The target is a superoxide dismutase from Terrisporobacter, possibly a single domain of the full protein. Its site combines a patch of β-strands with neighboring loops, which a 94-residue minibinder meets mainly through two helices. No binding measurements enter this account, and every structure and effect is a prediction.

Target sequence: MAIIHGNKDNPSIRGEVLFYQLDDGVYIKAYIIGIPDTNSKGEPTKFHGFHIHERGDCTIDKSEDPFPSVGSHFNPNNNIHPFHSGDLPPILSANGIGILSVFTNSFRVIDILERSIILHEDRDDFTSQPSGMSGKKIACGVILPYHY

Starting binder sequence: LERRYPNARLIYERDGDRGRLTAHYARRPRRRFLRLNAENAAVLLREAYGFSDVRLRIDDRGGRSRVTVRFRAPDDDVSPETALAAFATYVRQL

This is the structural model for those sequences.
């Protein structure tokens, strides 16, 4: 499970991402609120890039790069975007609410523990390297074990 | 245009403004997740790329599975490579 918090410029973003380990893959459920309708350039946004990064360090420093310590997309098999193991389907938002339910066999839950999940301000274009031109990172959460 | 993944072969086909994206699975995925991911892909194609008349079909018989999304592309269309990559992010993961 990851608890989602917005960056300095998007303090209203909050939510959770659940990762259910099944026999044949991972079922992912995301619920995020406070998502802006425009990016930092004032352009309308609807889909948001959604990626697992290699380091679970959601620290915000003074730089203009939000969440600078998360590293690159989680990529254990040395693929290119959009086929990194951490390259998830994007979040569609409406009225500040983003919901996604999707299945993946690209990793096991244990492979992503203590890594980060990142929401971007812009749409993933599914072709550009390294992040699909998804824009700034607007929210981050550390993926931690969840029992019950 | 065609791309191969460990459990799936994906094909993009076009005839004028009508198109088809197909995933052929070597091993049968669970039907509920096949539908879940395929429906998400269809929504993205419609809402991000402006595809119309989007119809999803799942053929899940005979020990193999096939997902087909038929569509009508807008005048300002995305490339075949981009459409296939977007489709793949949902359906190759089954």
């Amino acid at each position: 499970m990851a608890i989602i918090h917005g960056n300095k410029d998007n303090p209203s973003i909050r939510g959770e991402v659940l990762f259910y380990q099944l026999d044949d893959g991972v079922y992912i459920k995301a619920y995020i609120i406070g998502i802006p309708d425009t990016n930092s350039k004032g352009e309308p946004t609807k889909f948001h890039g959604f990626h697992i990064h290699e380091r679970g360090d959601c620290t915000i420093d003074k730089s203009e790069d939000p969440f600078p310590s998360v590293g690159s997309h989680f990529n254990p098999n040395n693929n290119i975007h959009p086929f990194h193991s951490g390259d998830l389907p994007p979040i569609l938002s409406a009225n500040g609410i983003g919901i996604l339910s999707v299945f993946t066999n690209s990793f096991r839950v244990i492979d992503i523990l203590e890594r980060s999940i990142i929401l971007h301000e812009d749409r993933d274009d599914f072709t550009s390297q390294p992040s699909g031109m998804s824009g700034k990172k607007i929210a981050c959460g550390v993926i931690l074990p969840y029992h019950y | 245009l065609e791309r191969r993944y460990p459990n799936a072969r994906l094909i993009y086909e076009r005839d004028g403004d009508r198109g088809r994206l197909t995933a052929h699975y070597a091993r049968r995925p669970r039907r509920r997740f096949l539908r879940l991911n395929a429906e998400n892909a269809a929504v993205l194609l419609r809402e991000a790329y402006g595809f119309s008349d989007v119809r999803l079909r799942i053929d899940d018989r005979g020990g193999r599975s096939r997902v087909t999304v038929r569509f009508r592309a807008p005048d300002d269309d995305v490339s075949p490579e981009t459409a296939l990559a977007a489709f793949a992010t949902y359906v190759r993961q089954l």

Each step makes substitutions in the template, the best design so far, and is compared with it.

Step 1 changes glutamine 93 to arginine in the binder's terminal loop, where the glutamine packs against and hydrogen-bonds to target Thr104. The substitution is predicted to be harmless but no improvement, and is not kept. Arg93 makes equivalent contacts with target Ser106 instead and preserves a backbone hydrogen bond to Asn105, suggesting an even exchange.

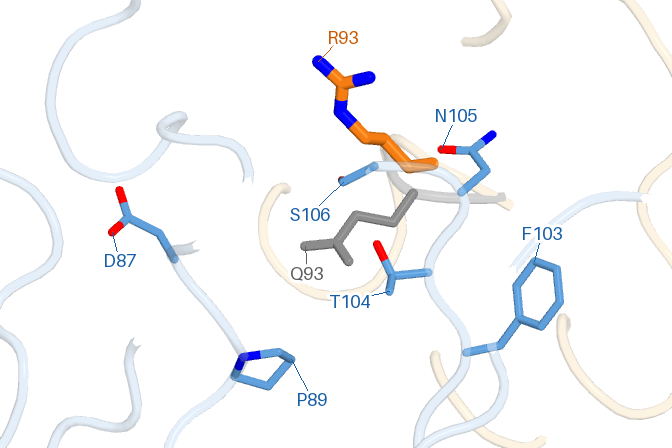
Glutamine 93 to arginine near target Thr104, Asn105 and Ser106, with the old side chain gray, the new one orange and target residues blue. Here and below, any dashes link polar atoms that lie close in one sampled model; the text goes by what most predictions agree on, which may be fewer bonds.

Step 2 changes arginine 30 to histidine, replacing a loop residue that forms a salt bridge with target Asp24. The variant is a poorer predicted binder. His30 has no stable target contact, probably because it is shorter and mostly uncharged.

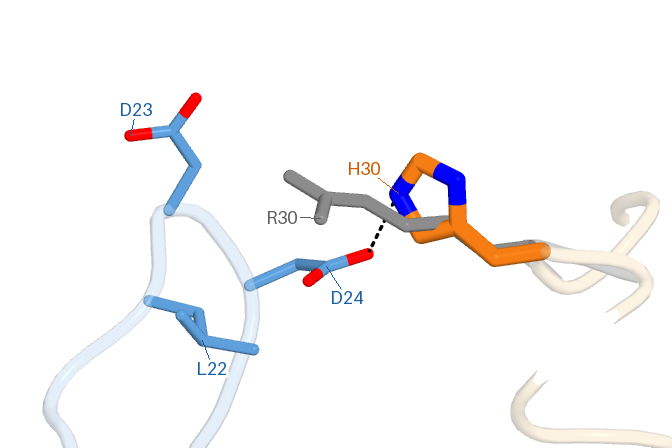
Arginine 30 to histidine near target Leu22, Asp23 and Asp24.

Step 3 combines asparagine 40 to histidine in helix 1 with arginine 92 to glutamate in helix 2. The asparagine hydrogen-bonds to the backbone of target Ser101, and the arginine lies against target Phe83. By the model, this design is less likely to bind. His40 trades the hydrogen bond for packing with target Leu100 and Val102, while Glu92 disengages. Either loss could be responsible.

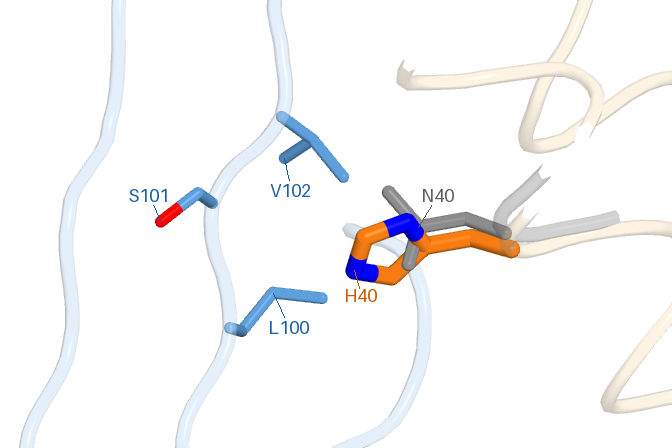
Asparagine 40 to histidine near target Leu100, Ser101 and Val102.

Step 4 changes threonine 89 to valine in helix 2, facing target Pro82 and Phe126. This is predicted to be advantageous, and the variant becomes the template. Val89 retains both partners and also reaches target Pro89. Exchanging a hydroxyl for a methyl group likely suits these nonpolar rings while preserving the side chain's shape.

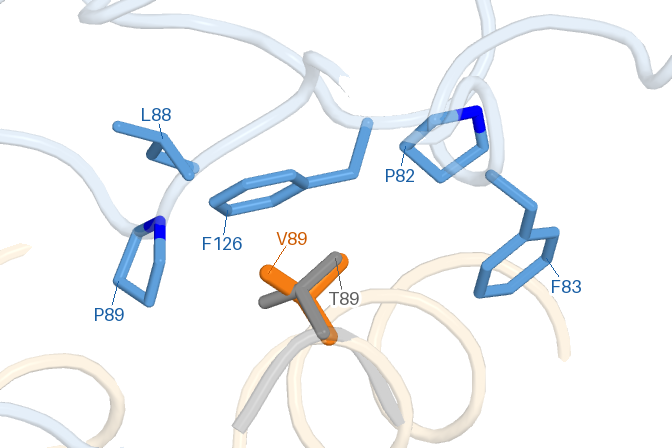
Threonine 89 to valine among target Pro82, Pro89 and Phe126.

Step 5 pairs tyrosine 5 to tryptophan with valine 43 to leucine. The tyrosine, in strand 1, contacts target Phe83, while the valine, in helix 1, only grazes target Phe47 and Leu92. The pair is predicted to be tolerated without benefit, so the template stands. Trp5 still meets Phe83 and Leu43 settles against Leu92, but the added bulk apparently contributes little.

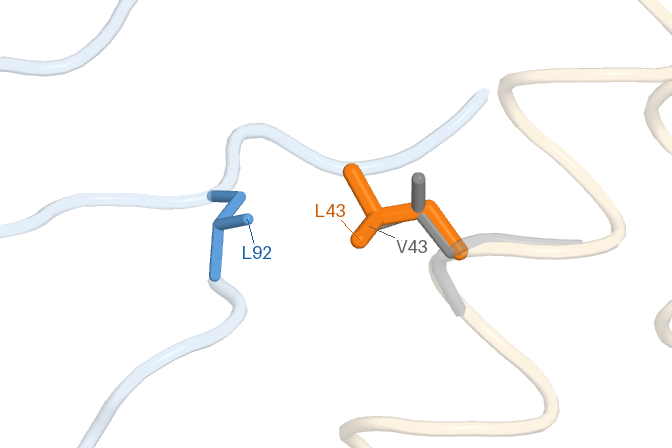
Valine 43 to leucine beside target Leu92.

Step 6 makes two substitutions in helix 1, alanine 41 to phenylalanine and alanine 48 to glutamine. Ala41 has no persistent target contact, whereas Ala48 touches target Phe47 and hydrogen-bonds through its backbone to Arg123. The result is a better predicted binder, and both substitutions pass into the template. Gln48 packs against Phe47 and Arg123, and its hydrogen bond is now to the backbone of target Asp124. That reach plausibly explains the gain, although Phe41, which stays clear of the target, could contribute indirectly.

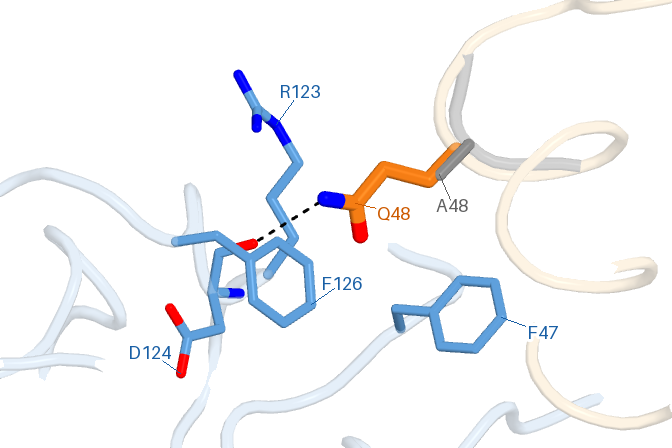
Alanine 48 to glutamine near target Phe47, Arg123 and Asp124.

Step 7 changes proline 80 to alanine, at a helix 2 position with no lasting target contact. Predicted binding is essentially unchanged, and the proline stays. Ala80 is likewise outside the interface.

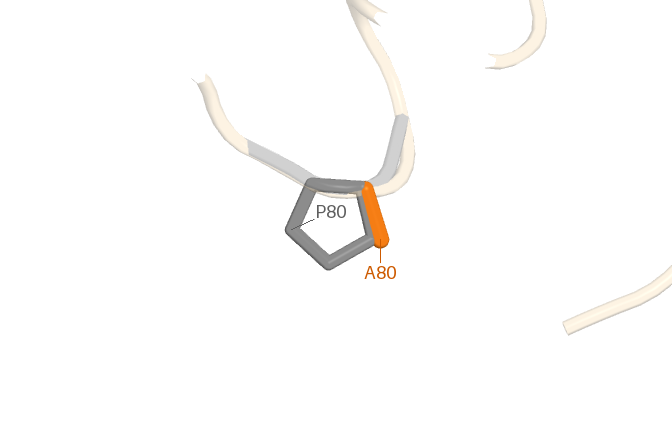
Proline 80 to alanine, with no target residue close enough to show.

Step 8 introduces threonine 22 to isoleucine and aspartate 59 to glutamate, in binder strands that do not engage the target at these positions. Both together are predicted to be harmless, though neither is retained. The new side chains also miss the target, which probably explains the lack of effect.

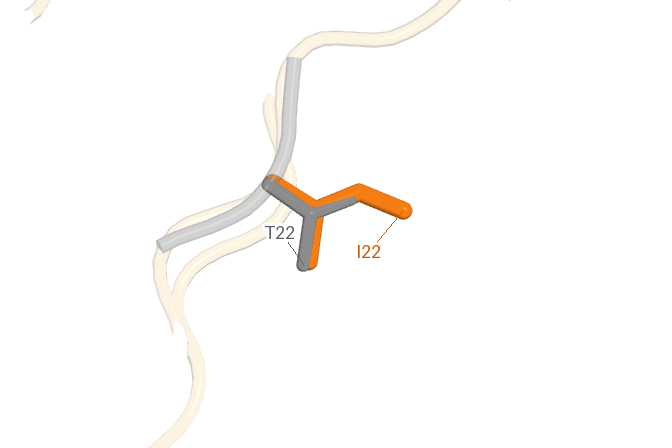
Threonine 22 to isoleucine, with no target residue near enough to draw.

Step 9 combines arginine 92 to tyrosine with leucine 94 to isoleucine. Arg92 rests on target Phe83, and the terminal Leu94 contacts target Phe103 and hydrogen-bonds through its backbone to Asn105. The combination is predicted to be harmful. Both aromatic partners are retained, but the bond to Asn105 disappears. Isoleucine's branching near the backbone may disturb the chain end, though loss of the arginine could matter as well.

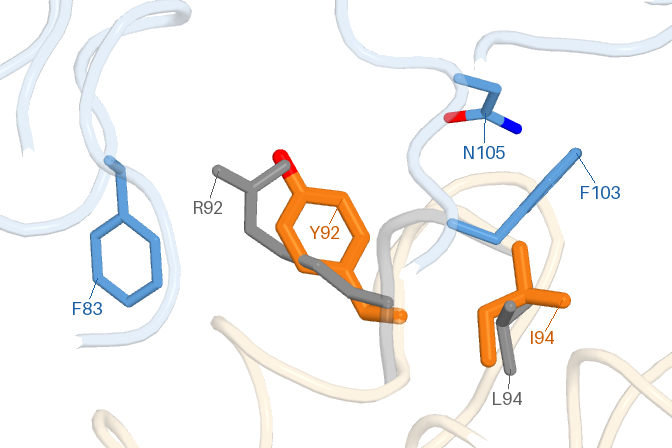
Leucine 94 to isoleucine and arginine 92 to tyrosine near target Phe83, Phe103 and Asn105.

Step 10 makes arginine 32 to lysine in helix 1 and alanine 86 to tyrosine in helix 2. The arginine has no steady partner on the target, while the alanine sits against target Phe126. By the model, the variant is far less likely to bind. Lys32 remains free and Tyr86 still meets Phe126, but binder Gln48 loses its bond to Asp124 and binder Thr82 separates from target Thr127. The large ring may push this target loop away, although its effect is not isolated.

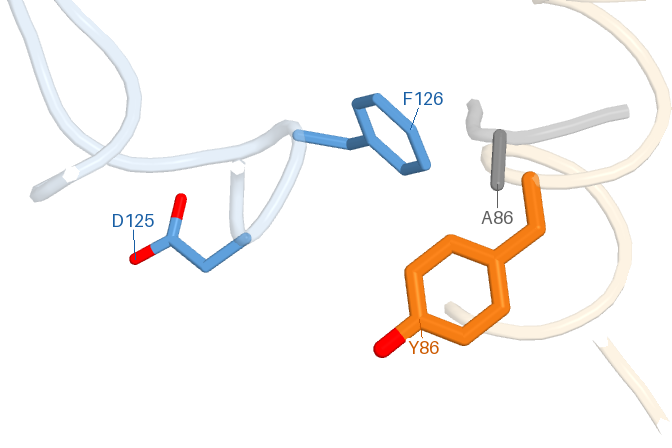
Alanine 86 to tyrosine near target Asp125 and Phe126.

Step 11 alters helix 1 with leucine 36 to arginine and glutamate 47 to asparagine. The leucine covers target Tyr27, Ser101 and Val102, and the glutamate forms a salt bridge with target Lys46 while touching Phe47. These substitutions are predicted to be damaging. Arg36 gains a hydrogen bond to Tyr27 but leaves Val102, and neutral Asn47 keeps only the Phe47 contact. Reduced nonpolar packing and the lost charge pair are both plausible causes.

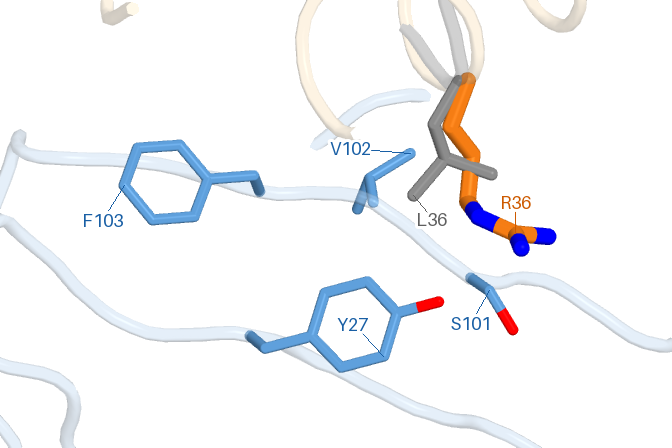
Leucine 36 to arginine near target Tyr27, Ser101 and Val102.

Step 12 changes alanine 88 to methionine, where helix 2 meets target Phe83. A poorer predicted binder results. Met88 keeps that contact and binder Arg92 gains hydrogen bonds to the target backbone, but binder Leu94 comes off Phe103. The longer side chain may shift the end of the helix.

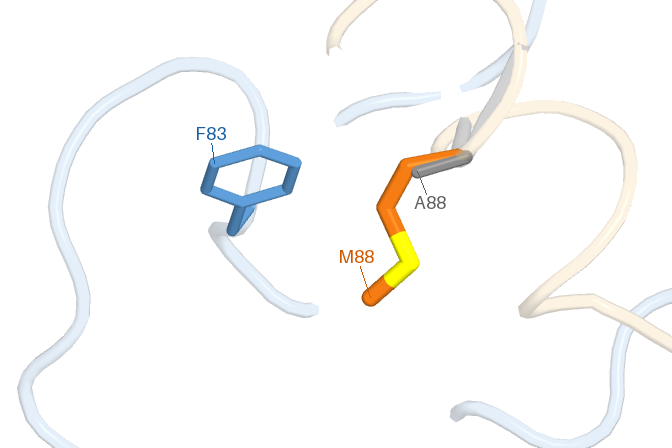
Alanine 88 to methionine beside target Phe83.

Step 13 changes leucine 36 to tyrosine on its own, again over target Tyr27, Ser101 and Val102. The model rates this variant less likely to bind. Of those partners, Tyr36 retains only Tyr27. Since arginine also loses Val102, leucine appears to fit this strand surface better than either larger residue.

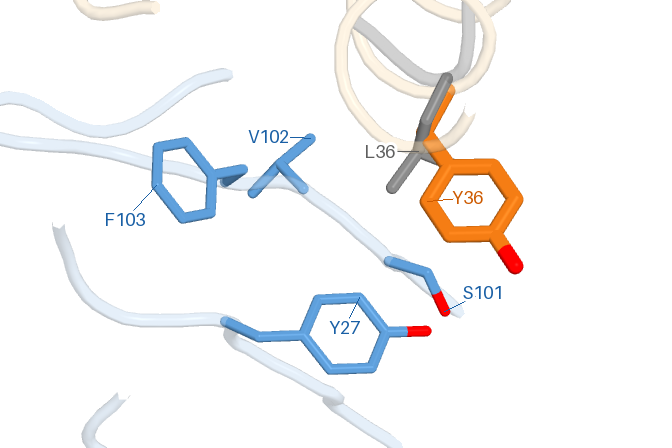
Leucine 36 to tyrosine near target Tyr27, Ser101, Val102 and Phe103.

Step 14 pairs tyrosine 5 to arginine with asparagine 37 to tyrosine. Tyr5 by now only brushes target Phe83, while Asn37, in helix 1, hydrogen-bonds to the backbone of target Phe103. The pair is predicted to be harmful. Arg5 finds no stable partner, Tyr37 packs against Phe103 without the hydrogen bond, and binder Leu36 loses Tyr27 and Val102. The ring may unseat this stretch of helix, but an effect of Arg5 cannot be excluded.

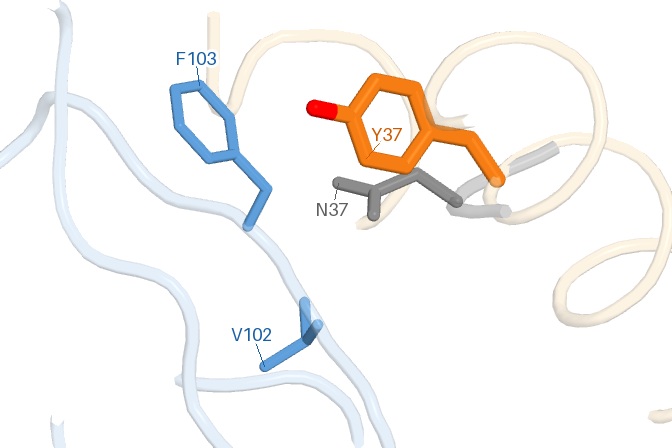
Asparagine 37 to tyrosine near target Val102 and Phe103.

Step 15 makes leucine 44 to aspartate in helix 1 and threonine 82 to aspartate in helix 2. The leucine contacts target Phe47 and Phe126, and the threonine contacts target Thr127. The design is a much poorer predicted binder. Asp82 forms a salt bridge with target Arg123, but Asp44 disengages and binder Gln48 loses its bond to Asp124. Replacing a nonpolar contact with a charge beside aromatic rings is probably costly, though the substitutions are not separated.

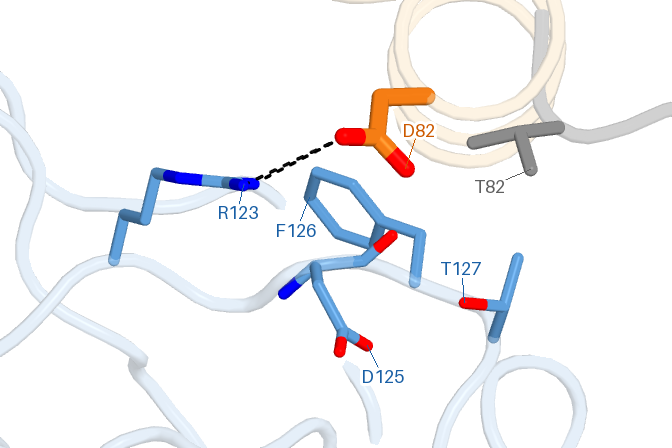
Threonine 82 to aspartate near target Arg123, Phe126 and Thr127.

Step 16 combines glutamine 48 to phenylalanine with alanine 85 to methionine. The glutamine meets target Phe47, Arg123 and the Asp124 backbone, while the alanine, in helix 2, lightly touches target Pro82, Phe83 and Phe126. This is predicted to be severely damaging. Phe48 preserves the packing but cannot supply the side-chain hydrogen bond. Met85 presses on Pro82 and Phe83, and binder Thr82 leaves Thr127. The missing bond, crowding, or both could account for the decline.

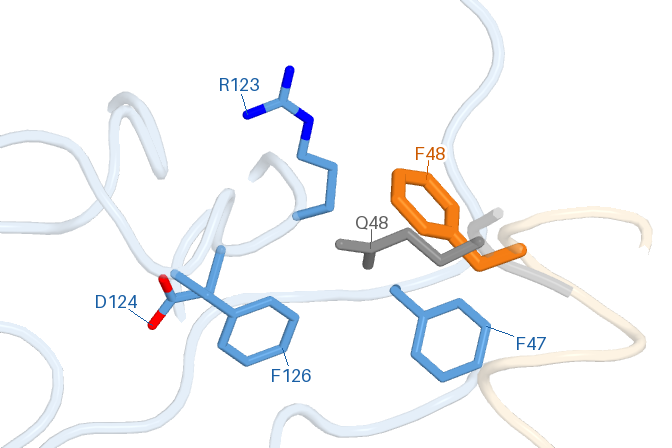
Glutamine 48 to phenylalanine near target Phe47, Arg123 and Asp124.

Step 17 changes tyrosine 90 to lysine, where helix 2 lies against target Pro89. By the model, binding becomes far less likely. Lys90 still touches Pro89, so the contacts alone do not explain the drop. A flexible, charged chain may be a poor replacement for a flat ring against proline.

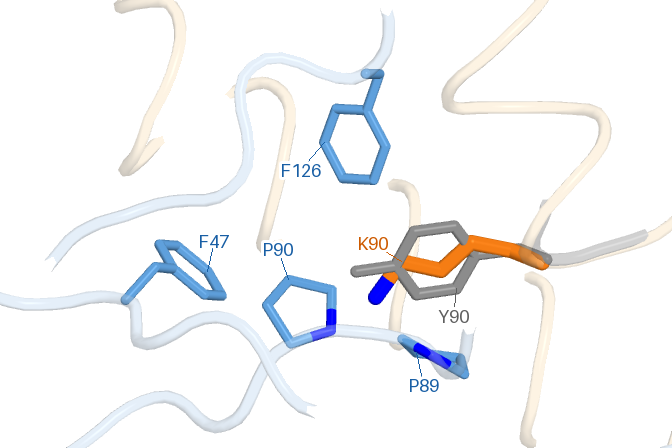
Tyrosine 90 to lysine near target Phe47, Pro89, Pro90 and Phe126.

The best design overall is the template from step 6, carrying threonine 89 to valine, alanine 41 to phenylalanine and alanine 48 to glutamine. It is a far better predicted binder than the starting design, and its interface is modelled with confidence.

Final binder sequence: LERRYPNARLIYERDGDRGRLTAHYARRPRRRFLRLNAENFAVLLREQYGFSDVRLRIDDRGGRSRVTVRFRAPDDDVSPETALAAFAVYVRQL

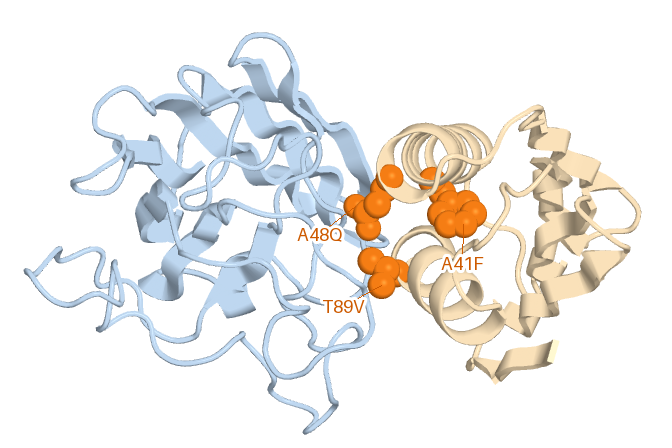
The final complex, with the target pale blue, the binder pale orange and side chains that differ from the start shown as orange spheres.

The predictions favor closely fitted nonpolar contacts supported by polar ones. On the target's strands, binder Phe33 covers Leu22, Tyr27 and Phe103, with leucine preferred at position 36. Against the target's loop phenylalanines and prolines, the favored binder residues are Leu44, Val89 and aromatic Tyr90, with small alanines at 85, 86 and 88. Binder Asn37, Asn40 and Gln48 supply amides to the target backbone, Arg30 and Glu47 complement target Asp24 and Lys46, and Arg92 and Leu94 hold the chain end against target Phe83 and Phe103. Support is most direct at positions 30, 36, 88, 89 and 90, where substitutions are made alone. The predictions argue against charges at 44 or 90, extra bulk at the helix 2 alanines, and exchanging backbone-binding amides for rings.